Substitutions in an antibody Fv against a Frankia DAK2 domain

The target was the DAK2 domain from Frankia: MPNIFTQHPDLVELDRQQPAAKLAPMDLLMAEMAAMTATAQDETLPFSTRLDAELAYAGATAAIDAFTAALRSSGNTRSTLDRHRRQISPGMAGGFDLAAVLIVDMLDAELASRGVR

The starting Fv, numbered sequentially along each chain (H: marks heavy, L: light, and target residues have no prefix), was: VH: QVQLVQSGAEVKKPGSSVKVSCKASGGKFGSSVFSWVRQAPGQGLEWMGGILALFETANYAQKFQGRVTITADESTSTAYMELSSLRSEDTAVYYCARIKRFRPWALSLFASYSVIWGQGTTVTVSS VL: QSALTQPASVSASPGQSITISCTGTSSFVIGYSLVSWYQQHPGKAPKLLIFDVKPDPSGVSHRFSGSKSGNTASLTISGLQAEDEADYYCSSFRYITYEVFGTGTKVTVL

Predicted complex (target, then binder):
């Protein structure tokens, strides 16, 4: 899956204007989860904010677990994500939904790359 | 090109409801968040709620909890906001906005981020 | 009601620079959250200027820059022009669907 996130040649112009590295959907998910960890560990932030970040991280993890389960069972990823989404606690919803969106974007990019031989 | 087209202006009586539509053309509907924001005459932007189309899961601002319902229909690529028990204070322009976002904490990179606004829908509540 | 705090108005002469602050409240601390900035001219829908600290690449002037430190984000408009006279709003969210807007700042070009 890593190679489907390599920057497309037709995006070279955007990269030239913004030389910071372009991120693929899974790299974006890892960065968001790192930010959740940093928030949860930042003792200068209110407890409620730190707890929300921990729950968001747990939610993102649950979405990744659902995706992995769908892969192992050859199941439909969207329906598996939807089923697990209805079972998580309310505090996990933000992180789950963020991860689910990025997983869906990654899968769509994977399908597009396979259409190009 | 992603474009949002909202339903036309409405004049409503106090106590009634209004349902505003927001049709998206182009882009992926399911991975988008649709946000609803209103602006009363001479006032600032006021967030009402938003929905992730993928799961049809909505969050609402506390002020509107119980009066607003936000839904999304992937088959028609349309998001909806319904506001009930209308009062004169609900006279405003109602905007939908489509957000497709991503954020690393340390980096600002915008390959997949966009915010597109609808044209706005004027709702006038008068007797 | 959750809202980010902005000054009600800021004014300056053409060519000057202004800075608009956006401060989190007890109900929404900015922290590591994204802050976006919108420009709105009368009668028009808002337009995205800044996503976090970089301008939207869709043709927004380099005269607009954003910064963030602690619980405060700032929008700076350099080389103020008559067309910059508008309302400006900050916005942030947690994580995907919950969003808050700032109270808004009217910029007047003297």
């Amino acid at each position: 899956m890593p190679n489907i996130f390599t920057q497309h040649p037709d995006l070279v112009e955007l990269d030239r204007q913004q030389p910071a590295a372009k991120l693929a959907p899974m790299d974006l998910l890892m960065a968001e989860m790192a930010a959740m960890t940093a928030t949860a560990q930042d003792e200068t932030l209110p407890f409620s904010t730190r707890l929300d970040a921990e729950l968001a991280y747990a939610g993102a993890t649950a979405a990744i677990d659902a995706f992995t389960a769908a892969l192992r069972s050859s199941g439909n990823t969207r329906s598996t994500l939807d089923r697990h989404r209805r079972q998580i606690s309310p505090g996990m919803a933000g992180g789950f939904d963020l991860a689910a969106v990025l997983i869906v974007d990654m899968l769509d990019a994977e399908l597009a790359s396979r259409g190009v031989r | 090109q992603v474009q949002l087209v909202q339903s036309g202006a409405e004049v409503k009586k106090p106590g009634s409801s209004v349902k505003v539509s927001c049709k998206a053309s182009g882009g992926k509907f399911g991975s988008s968040v649709f946000s609803w924001v209103r602006q009363a005459p001479g006032q600032g932007l006021e967030w009402m709620g938003g929905i992730l189309a993928l799961f049809e899961t909505a969050n609402y601002a506390q002020k509107f909890q119980g009066r607003v319902t936000i839904t999304a229909d992937e088959s028609t690529s349309t998001a909806y906001m319904e506001l009930s028990s209308l009062r004169s204070e609900d006279t405003a322009v109602y905007y939908c906005a489509r957000i497709k976002r991503f954020r690393p904490w340390a980096l600002s990179l915008f390959a997949s981020y966009s915010v597109i606004w609808g044209q706005g829908t004027t709702v006038t509540v008068s007797s | 009601q959750s809202a980010l705090t902005q000054p009600a108005s800021v004014s300056a002469s053409p060519g000057q620079s202004i800075t608009i602050s956006c401060t989190g409240t007890s109900s929404f601390v900015i922290g590591y959250s994204l802050v976006s900035w919108y420009q709105q001219h009368p009668g028009k829908a808002p337009k995205l200027l800044i996503f976090d600290v970089k301008p939207d690449p869709s043709g927004v002037s380099h005269r607009f820059s954003g910064s963030k430190s602690g619980n405060t984000a700032s929008l700076t408009i350099s080389g103020l022009q008559a067309e910059d006279e508008a309302d400006y709003y900050c916005s942030s969210f947690r994580y995907i669907t919950y969003e808050v807007f700032g109270t808004g700042t009217k910029v007047t070009v003297l």

All structures and outcomes here were predicted by a model, and none was tested in the laboratory.

The first variant was H:Ser31Thr/H:Lys100Arg/H:Trp105Tyr. The serine had hydrogen-bonded to Asp105, the lysine had formed a salt bridge with it, and the tryptophan had rested on Ala35. The combination was predicted to be beneficial and became the incumbent, the basis for subsequent substitutions. In a shifted pose, H:Thr31 kept the hydrogen bond and also touched Val101 and Val104, H:Arg100 kept the salt bridge, and H:Tyr105 bonded to the Ser113 backbone. Threonine's extra methyl may have improved packing, although no substitution was tested alone.

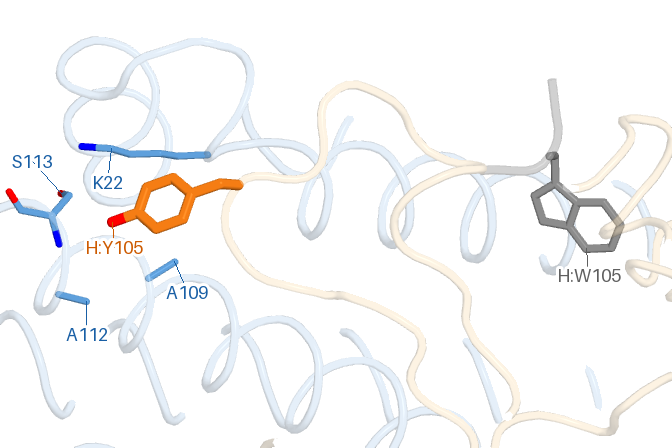
H:Trp105Tyr, with the old side chain overlaid in gray, the new one in orange, and target Lys22, Ala109, Ala112 and Ser113 in blue. Only one of the repeated predictions is pictured each time, with dashes for its possible hydrogen bonds; only those that persist from model to model count as bonds in the text.

Next came H:Thr57Ser/H:Phe102Thr/L:Ile96Leu. The original threonine had bonded to Asp97, the phenylalanine had touched Ala24, Pro25, Asp105 and Ala109, and the isoleucine had met Leu98. This variant greatly underperformed the incumbent in silico. H:Ser57 and L:Leu96 preserved their contacts, but H:Thr102 found no stable partner and H:Arg100 lost its salt bridge, suggesting that the ring had braced the loop.

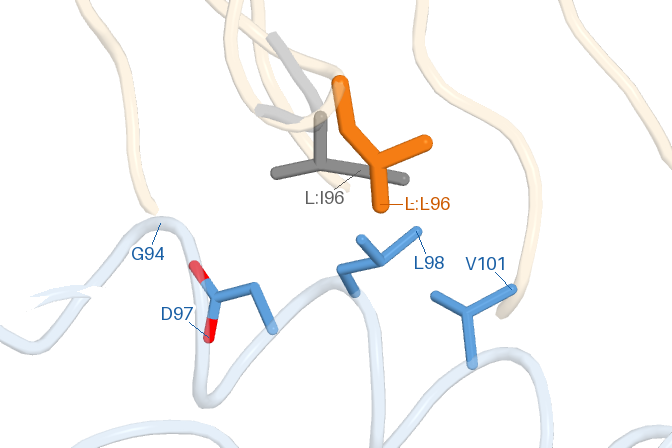
L:Ile96Leu beside Gly94, Asp97, Leu98 and Val101.

In H:Leu54Gln/H:Phe55Leu/H:Leu107Phe, the replaced phenylalanine had nestled among Leu81, Asp82, Arg85, Phe96, Asp97 and Ala100. H:Leu54 had touched Ala100, while H:Leu107 had no lasting contact. The set was predicted to be strongly deleterious. No reliable pose emerged, so damage to the packing of CDR-H2 could only be suspected.

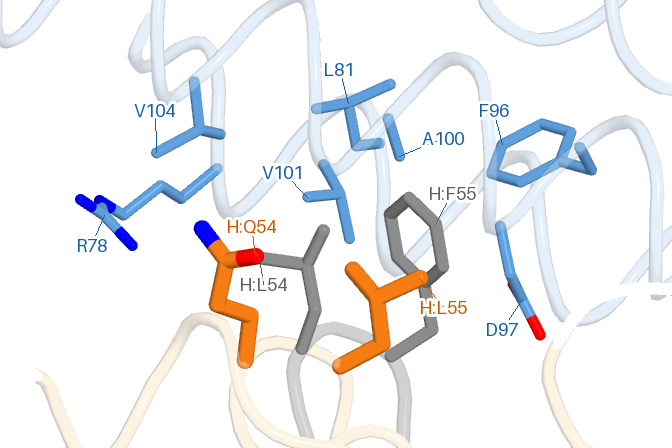
H:Phe55Leu and H:Leu54Gln near Leu81, Phe96, Asp97 and Ala100.

H:Phe55Tyr/H:Ser108Thr/H:Leu109Phe altered the same ring, a serine without steady contacts, and a leucine lying against Leu28. It was predicted to destabilize the complex severely, and the Fv could not be placed with confidence. The added hydroxyl or the larger H:Phe109 may have crowded the interface.

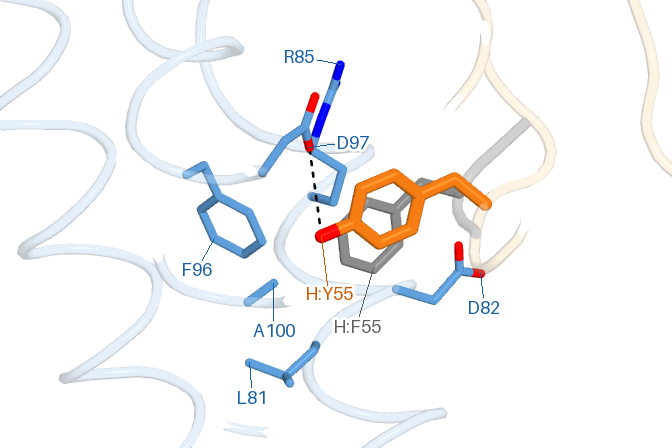
H:Phe55Tyr with Leu81, Asp82, Arg85 and Phe96.

H:Leu52Tyr/H:Leu54Arg/L:Tyr32Arg replaced one leucine on Asp97 and Val101, another on Ala100, and a tyrosine that lay along Ala35, Ala38, Thr39 and Leu45 while hydrogen-bonding to Asp42. In silico, it underperformed by a wide margin. The pose was uncertain, but bulkier, more polar groups plausibly suited the surface around Ala100 and Val101 poorly.

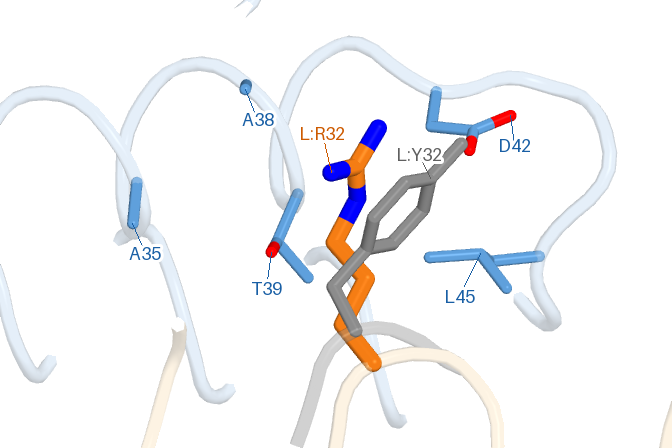
L:Tyr32Arg beside Ala38, Thr39, Asp42 and Leu45.

H:Thr31Glu/L:Tyr32Ser/L:Tyr95Trp changed the threonine at Asp105, the tyrosine at Asp42, and a CDR-L3 tyrosine touching Met36, Ala56 and Gly94. A strongly deleterious effect was predicted, with no dependable structure. Repulsion between glutamate and Asp105, lost CDR-L1 packing and an oversized tryptophan were all possible causes.

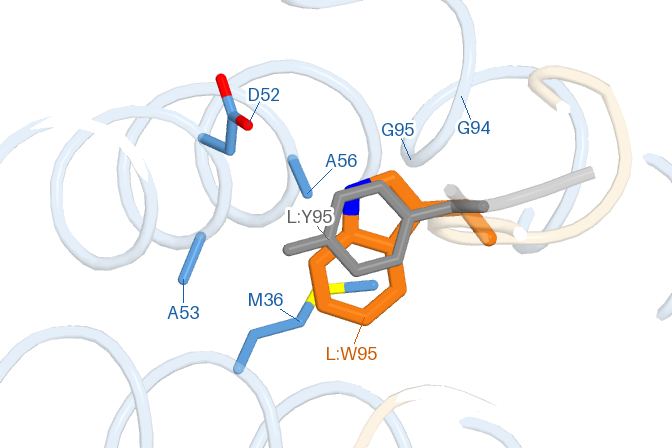
L:Tyr95Trp near Met36, Ala56 and Gly94.

H:Phe55Leu/H:Arg100His/H:Leu107Glu involved the CDR-H2 ring, the arginine paired with Asp105, and an unengaged leucine. It underperformed the incumbent in silico. H:Leu55 still reached Leu81, Asp82 and Arg85 but no longer Phe96, Asp97 or Ala100, and H:His100 had no steady partner. Leucine seemed too small to span the two target helices.

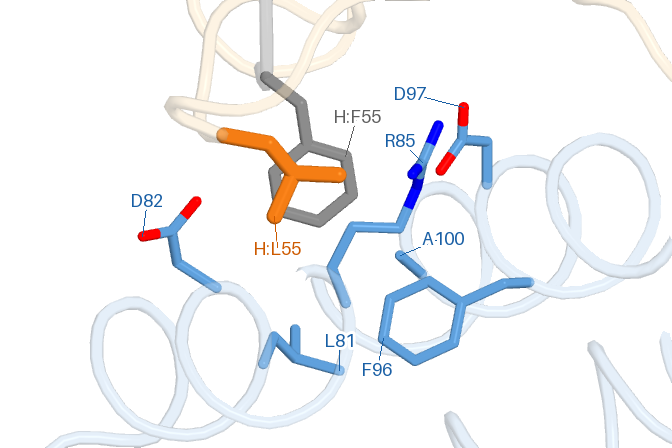
H:Phe55Leu with Leu81, Arg85, Phe96 and Asp97.

The histidine returned in H:Arg100His/H:Ala106Leu/L:Leu34Tyr. Besides the arginine's bridge to Asp105, the alanine had grazed Ala21 and Ala24, and the leucine Glu32. This variant was predicted to be roughly neutral, and the incumbent stayed. Here H:His100 hydrogen-bonded to Asp105 and L:Tyr34 leaned on Glu32, while H:Leu106 made no lasting contact. Either the salt bridge was replaceable or the new packing offset its loss.

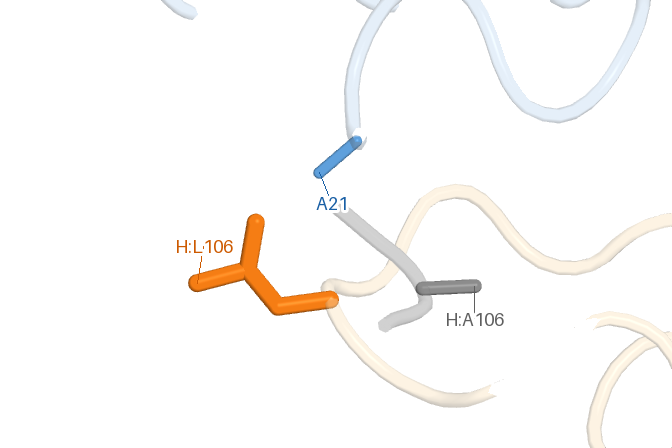
H:Ala106Leu near Ala21.

H:Phe55Leu/H:Arg101Tyr/L:Tyr32Gly exchanged the rings at Phe96 and Asp42, along with an arginine that paired with Glu32 and touched Leu98. The substitutions were predicted to destabilize the complex. H:Leu55 covered less surface, H:Tyr101 moved to Leu102, and L:Gly32 held nothing. A new salt bridge from L:Arg94 to Asp52 apparently could not compensate.

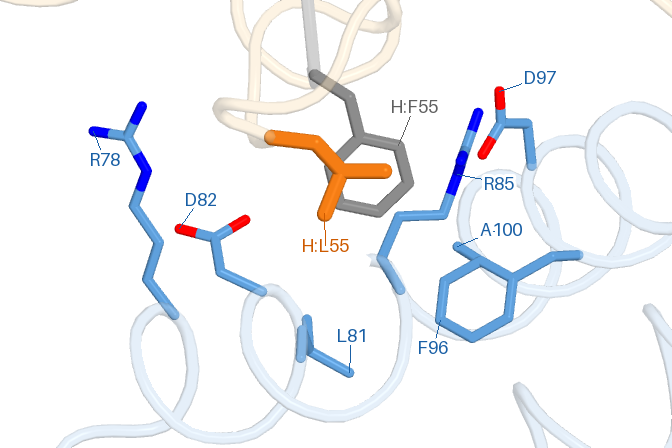
H:Phe55Leu among Leu81, Asp82, Arg85 and Phe96.

With H:Leu54Arg/H:Phe55Leu/L:Ile96Phe, two neighbors of Ala100 changed together with the isoleucine on Leu98. The result was predicted to be highly deleterious. No trustworthy pose was available to explain it, though disrupted hydrophobic packing was a reasonable guess.

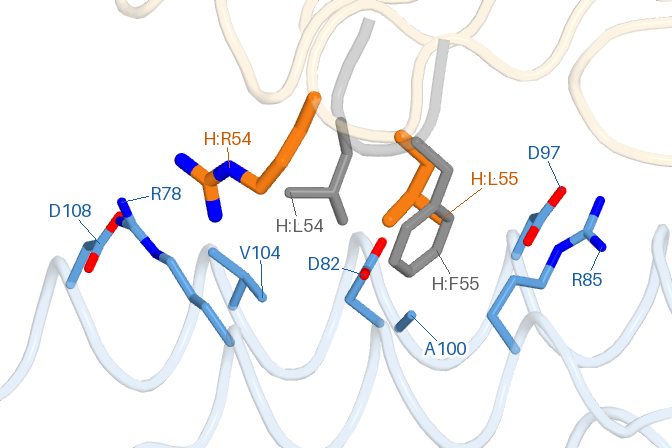
H:Phe55Leu and H:Leu54Arg, overlaid on the incumbent's pose, near Asp82, Arg85, Ala100 and Val104.

H:Phe102Asn/H:Ala106Tyr/L:Tyr32Arg replaced the phenylalanine on Pro25 and Asp105, the alanine skimming Ala21 and Ala24, and the tyrosine bonded to Asp42. It underperformed badly in silico. L:Arg32 formed a salt bridge with Asp42 and H:Tyr106 remained peripheral, but H:Asn102 disengaged and H:Thr31 lost its hold on Asp105. Again, removing the CDR-H3 ring may have unsettled nearby contacts.

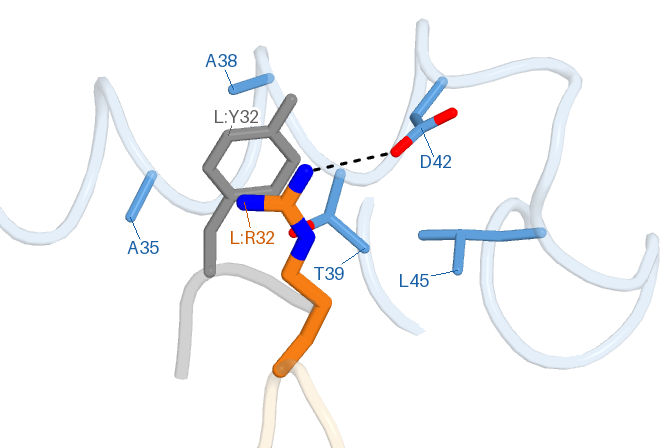
L:Tyr32Arg with Thr39, Asp42 and Leu45.

H:Phe102Met/L:Tyr32Phe/L:Tyr95Phe swapped that ring for a flexible chain and removed the hydroxyls from the tyrosines at Asp42 and Met36. Marked destabilization of the complex was predicted. L:Phe95 retained its partners, whereas L:Phe32 lost the Asp42 bond and H:Met102 made no stable contact. Hydrophobicity alone seemed insufficient at one or both of the latter positions.

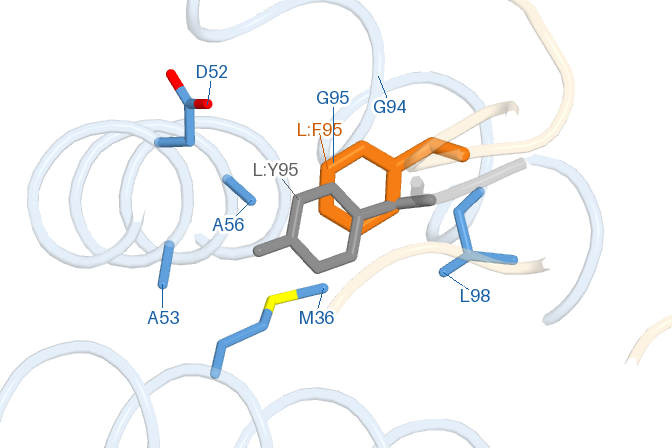
L:Tyr95Phe beside Met36, Ala56 and Gly94.

In H:Leu52Thr/H:Leu109Asn/L:Arg94Trp, the first leucine had covered Asp97 and Val101, the second had met Leu28, and the arginine had brushed Thr49. This set was predicted to be deleterious. H:Thr52 gained a hydrogen bond to Asp97 but left Val101, H:Asn109 let go of Leu28, and L:Trp94 only grazed Asp52. The polar gain probably did not repay the lost nonpolar contacts.

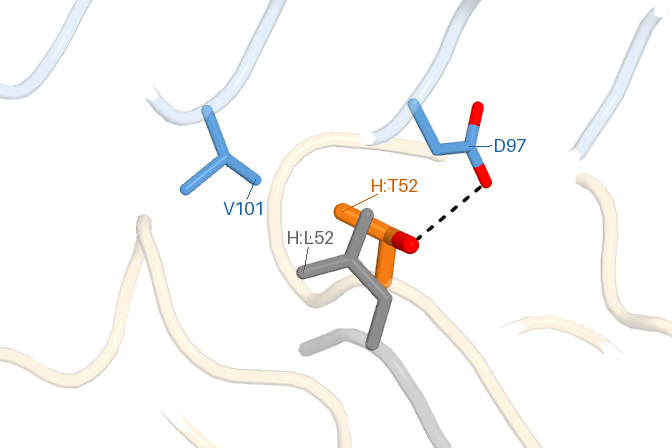
H:Leu52Thr with Asp97 and Val101.

H:Leu52Trp/H:Tyr105Asp/L:Val29Phe changed the same leucine on Val101, the tyrosine bonded to Ser113, and a valine against Pro46. In silico, the variant underperformed severely and yielded no credible pose. Crowding by the larger rings was conceivable, but could not be separated from the new charge.

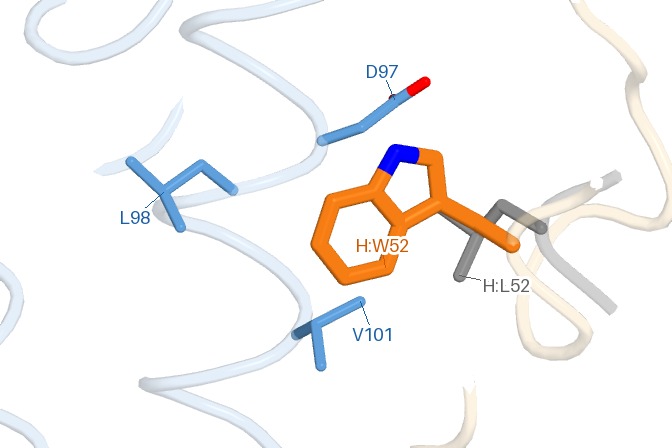
H:Leu52Trp near Asp97, Leu98 and Val101.

H:Tyr105Leu/L:Arg94Ser/L:Tyr95Leu replaced the tyrosine at Ser113, the arginine near Thr49, and the tyrosine spanning Met36, Ala56 and Gly94. It was predicted to destabilize the complex. Neither H:Leu105 nor L:Ser94 engaged steadily, and L:Leu95 kept only Gly94, perhaps because it lacked the ring's reach.

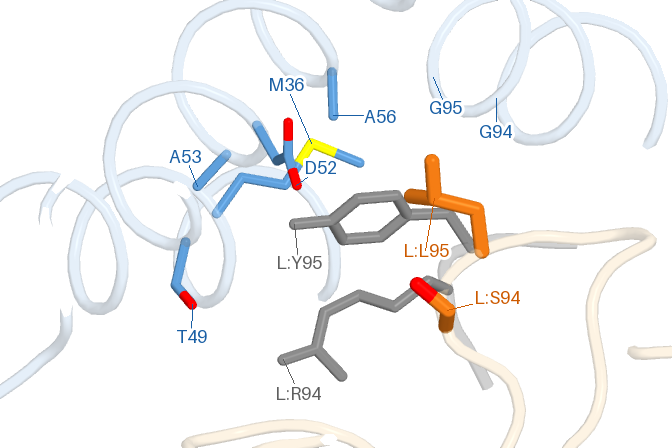
L:Tyr95Leu and L:Arg94Ser near Met36, Thr49, Ala56 and Gly94.

H:Ala53Pro/L:Gly31Arg/L:Ile96Leu altered two residues without steady target contacts and the isoleucine on Leu98. It was predicted to stabilize the complex and became the incumbent. L:Arg31 formed a salt bridge with Asp42 and a hydrogen bond to Thr44, L:Leu96 spread across Asp97, Leu98 and Val101, and H:Pro53 remained unengaged. As the pose shifted, H:Thr57 lost Asp97 and L:Val29 left Pro46. The new contacts plausibly outweighed those losses, but credit could not be divided, and L:Ile96Leu had also appeared in a much poorer variant.

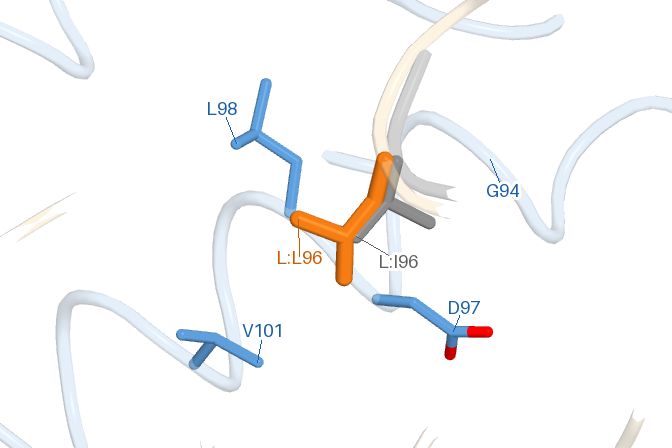
L:Ile96Leu with Gly94, Asp97, Leu98 and Val101.

The best design overall carried H:Ser31Thr/H:Ala53Pro/H:Lys100Arg/H:Trp105Tyr/L:Gly31Arg/L:Ile96Leu, had a confidently modelled interface, and far outperformed the start in silico: VH: QVQLVQSGAEVKKPGSSVKVSCKASGGKFGTSVFSWVRQAPGQGLEWMGGILPLFETANYAQKFQGRVTITADESTSTAYMELSSLRSEDTAVYYCARIRRFRPYALSLFASYSVIWGQGTTVTVSS VL: QSALTQPASVSASPGQSITISCTGTSSFVIRYSLVSWYQQHPGKAPKLLIFDVKPDPSGVSHRFSGSKSGNTASLTISGLQAEDEADYYCSSFRYLTYEVFGTGTKVTVL

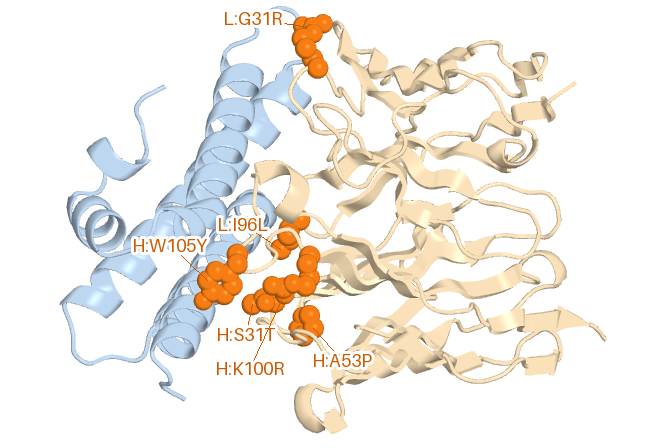
The final complex, with the target pale blue, the binder pale orange, and side chains differing from the start as orange spheres.

Taken together, the predictions favored aromatic anchors: H:Phe55 between the helices bearing Leu81 and Phe96, H:Phe102 against Pro25 and Asp105, L:Tyr32 bonded to Asp42, and L:Tyr95 by Met36. They favored moderately sized side chains around Val101, namely H:Thr31, H:Leu52 and L:Leu96. The target's acids were met by basic residues, with H:Lys28 at Asp105 and Asp108, H:Arg101 at Glu32, L:Arg31 at Asp42, and H:Arg100 at Asp105, where a hydrogen-bonding histidine was tolerated in one variant.

Because substitutions always came in groups, these preferences remained inferences. With that caution, the predictions favored keeping the rings intact and adding contacts from unused positions, while avoiding smaller or nonaromatic replacements for the anchors, bulky rings in place of H:Leu52, and polar or charged residues in place of H:Leu54.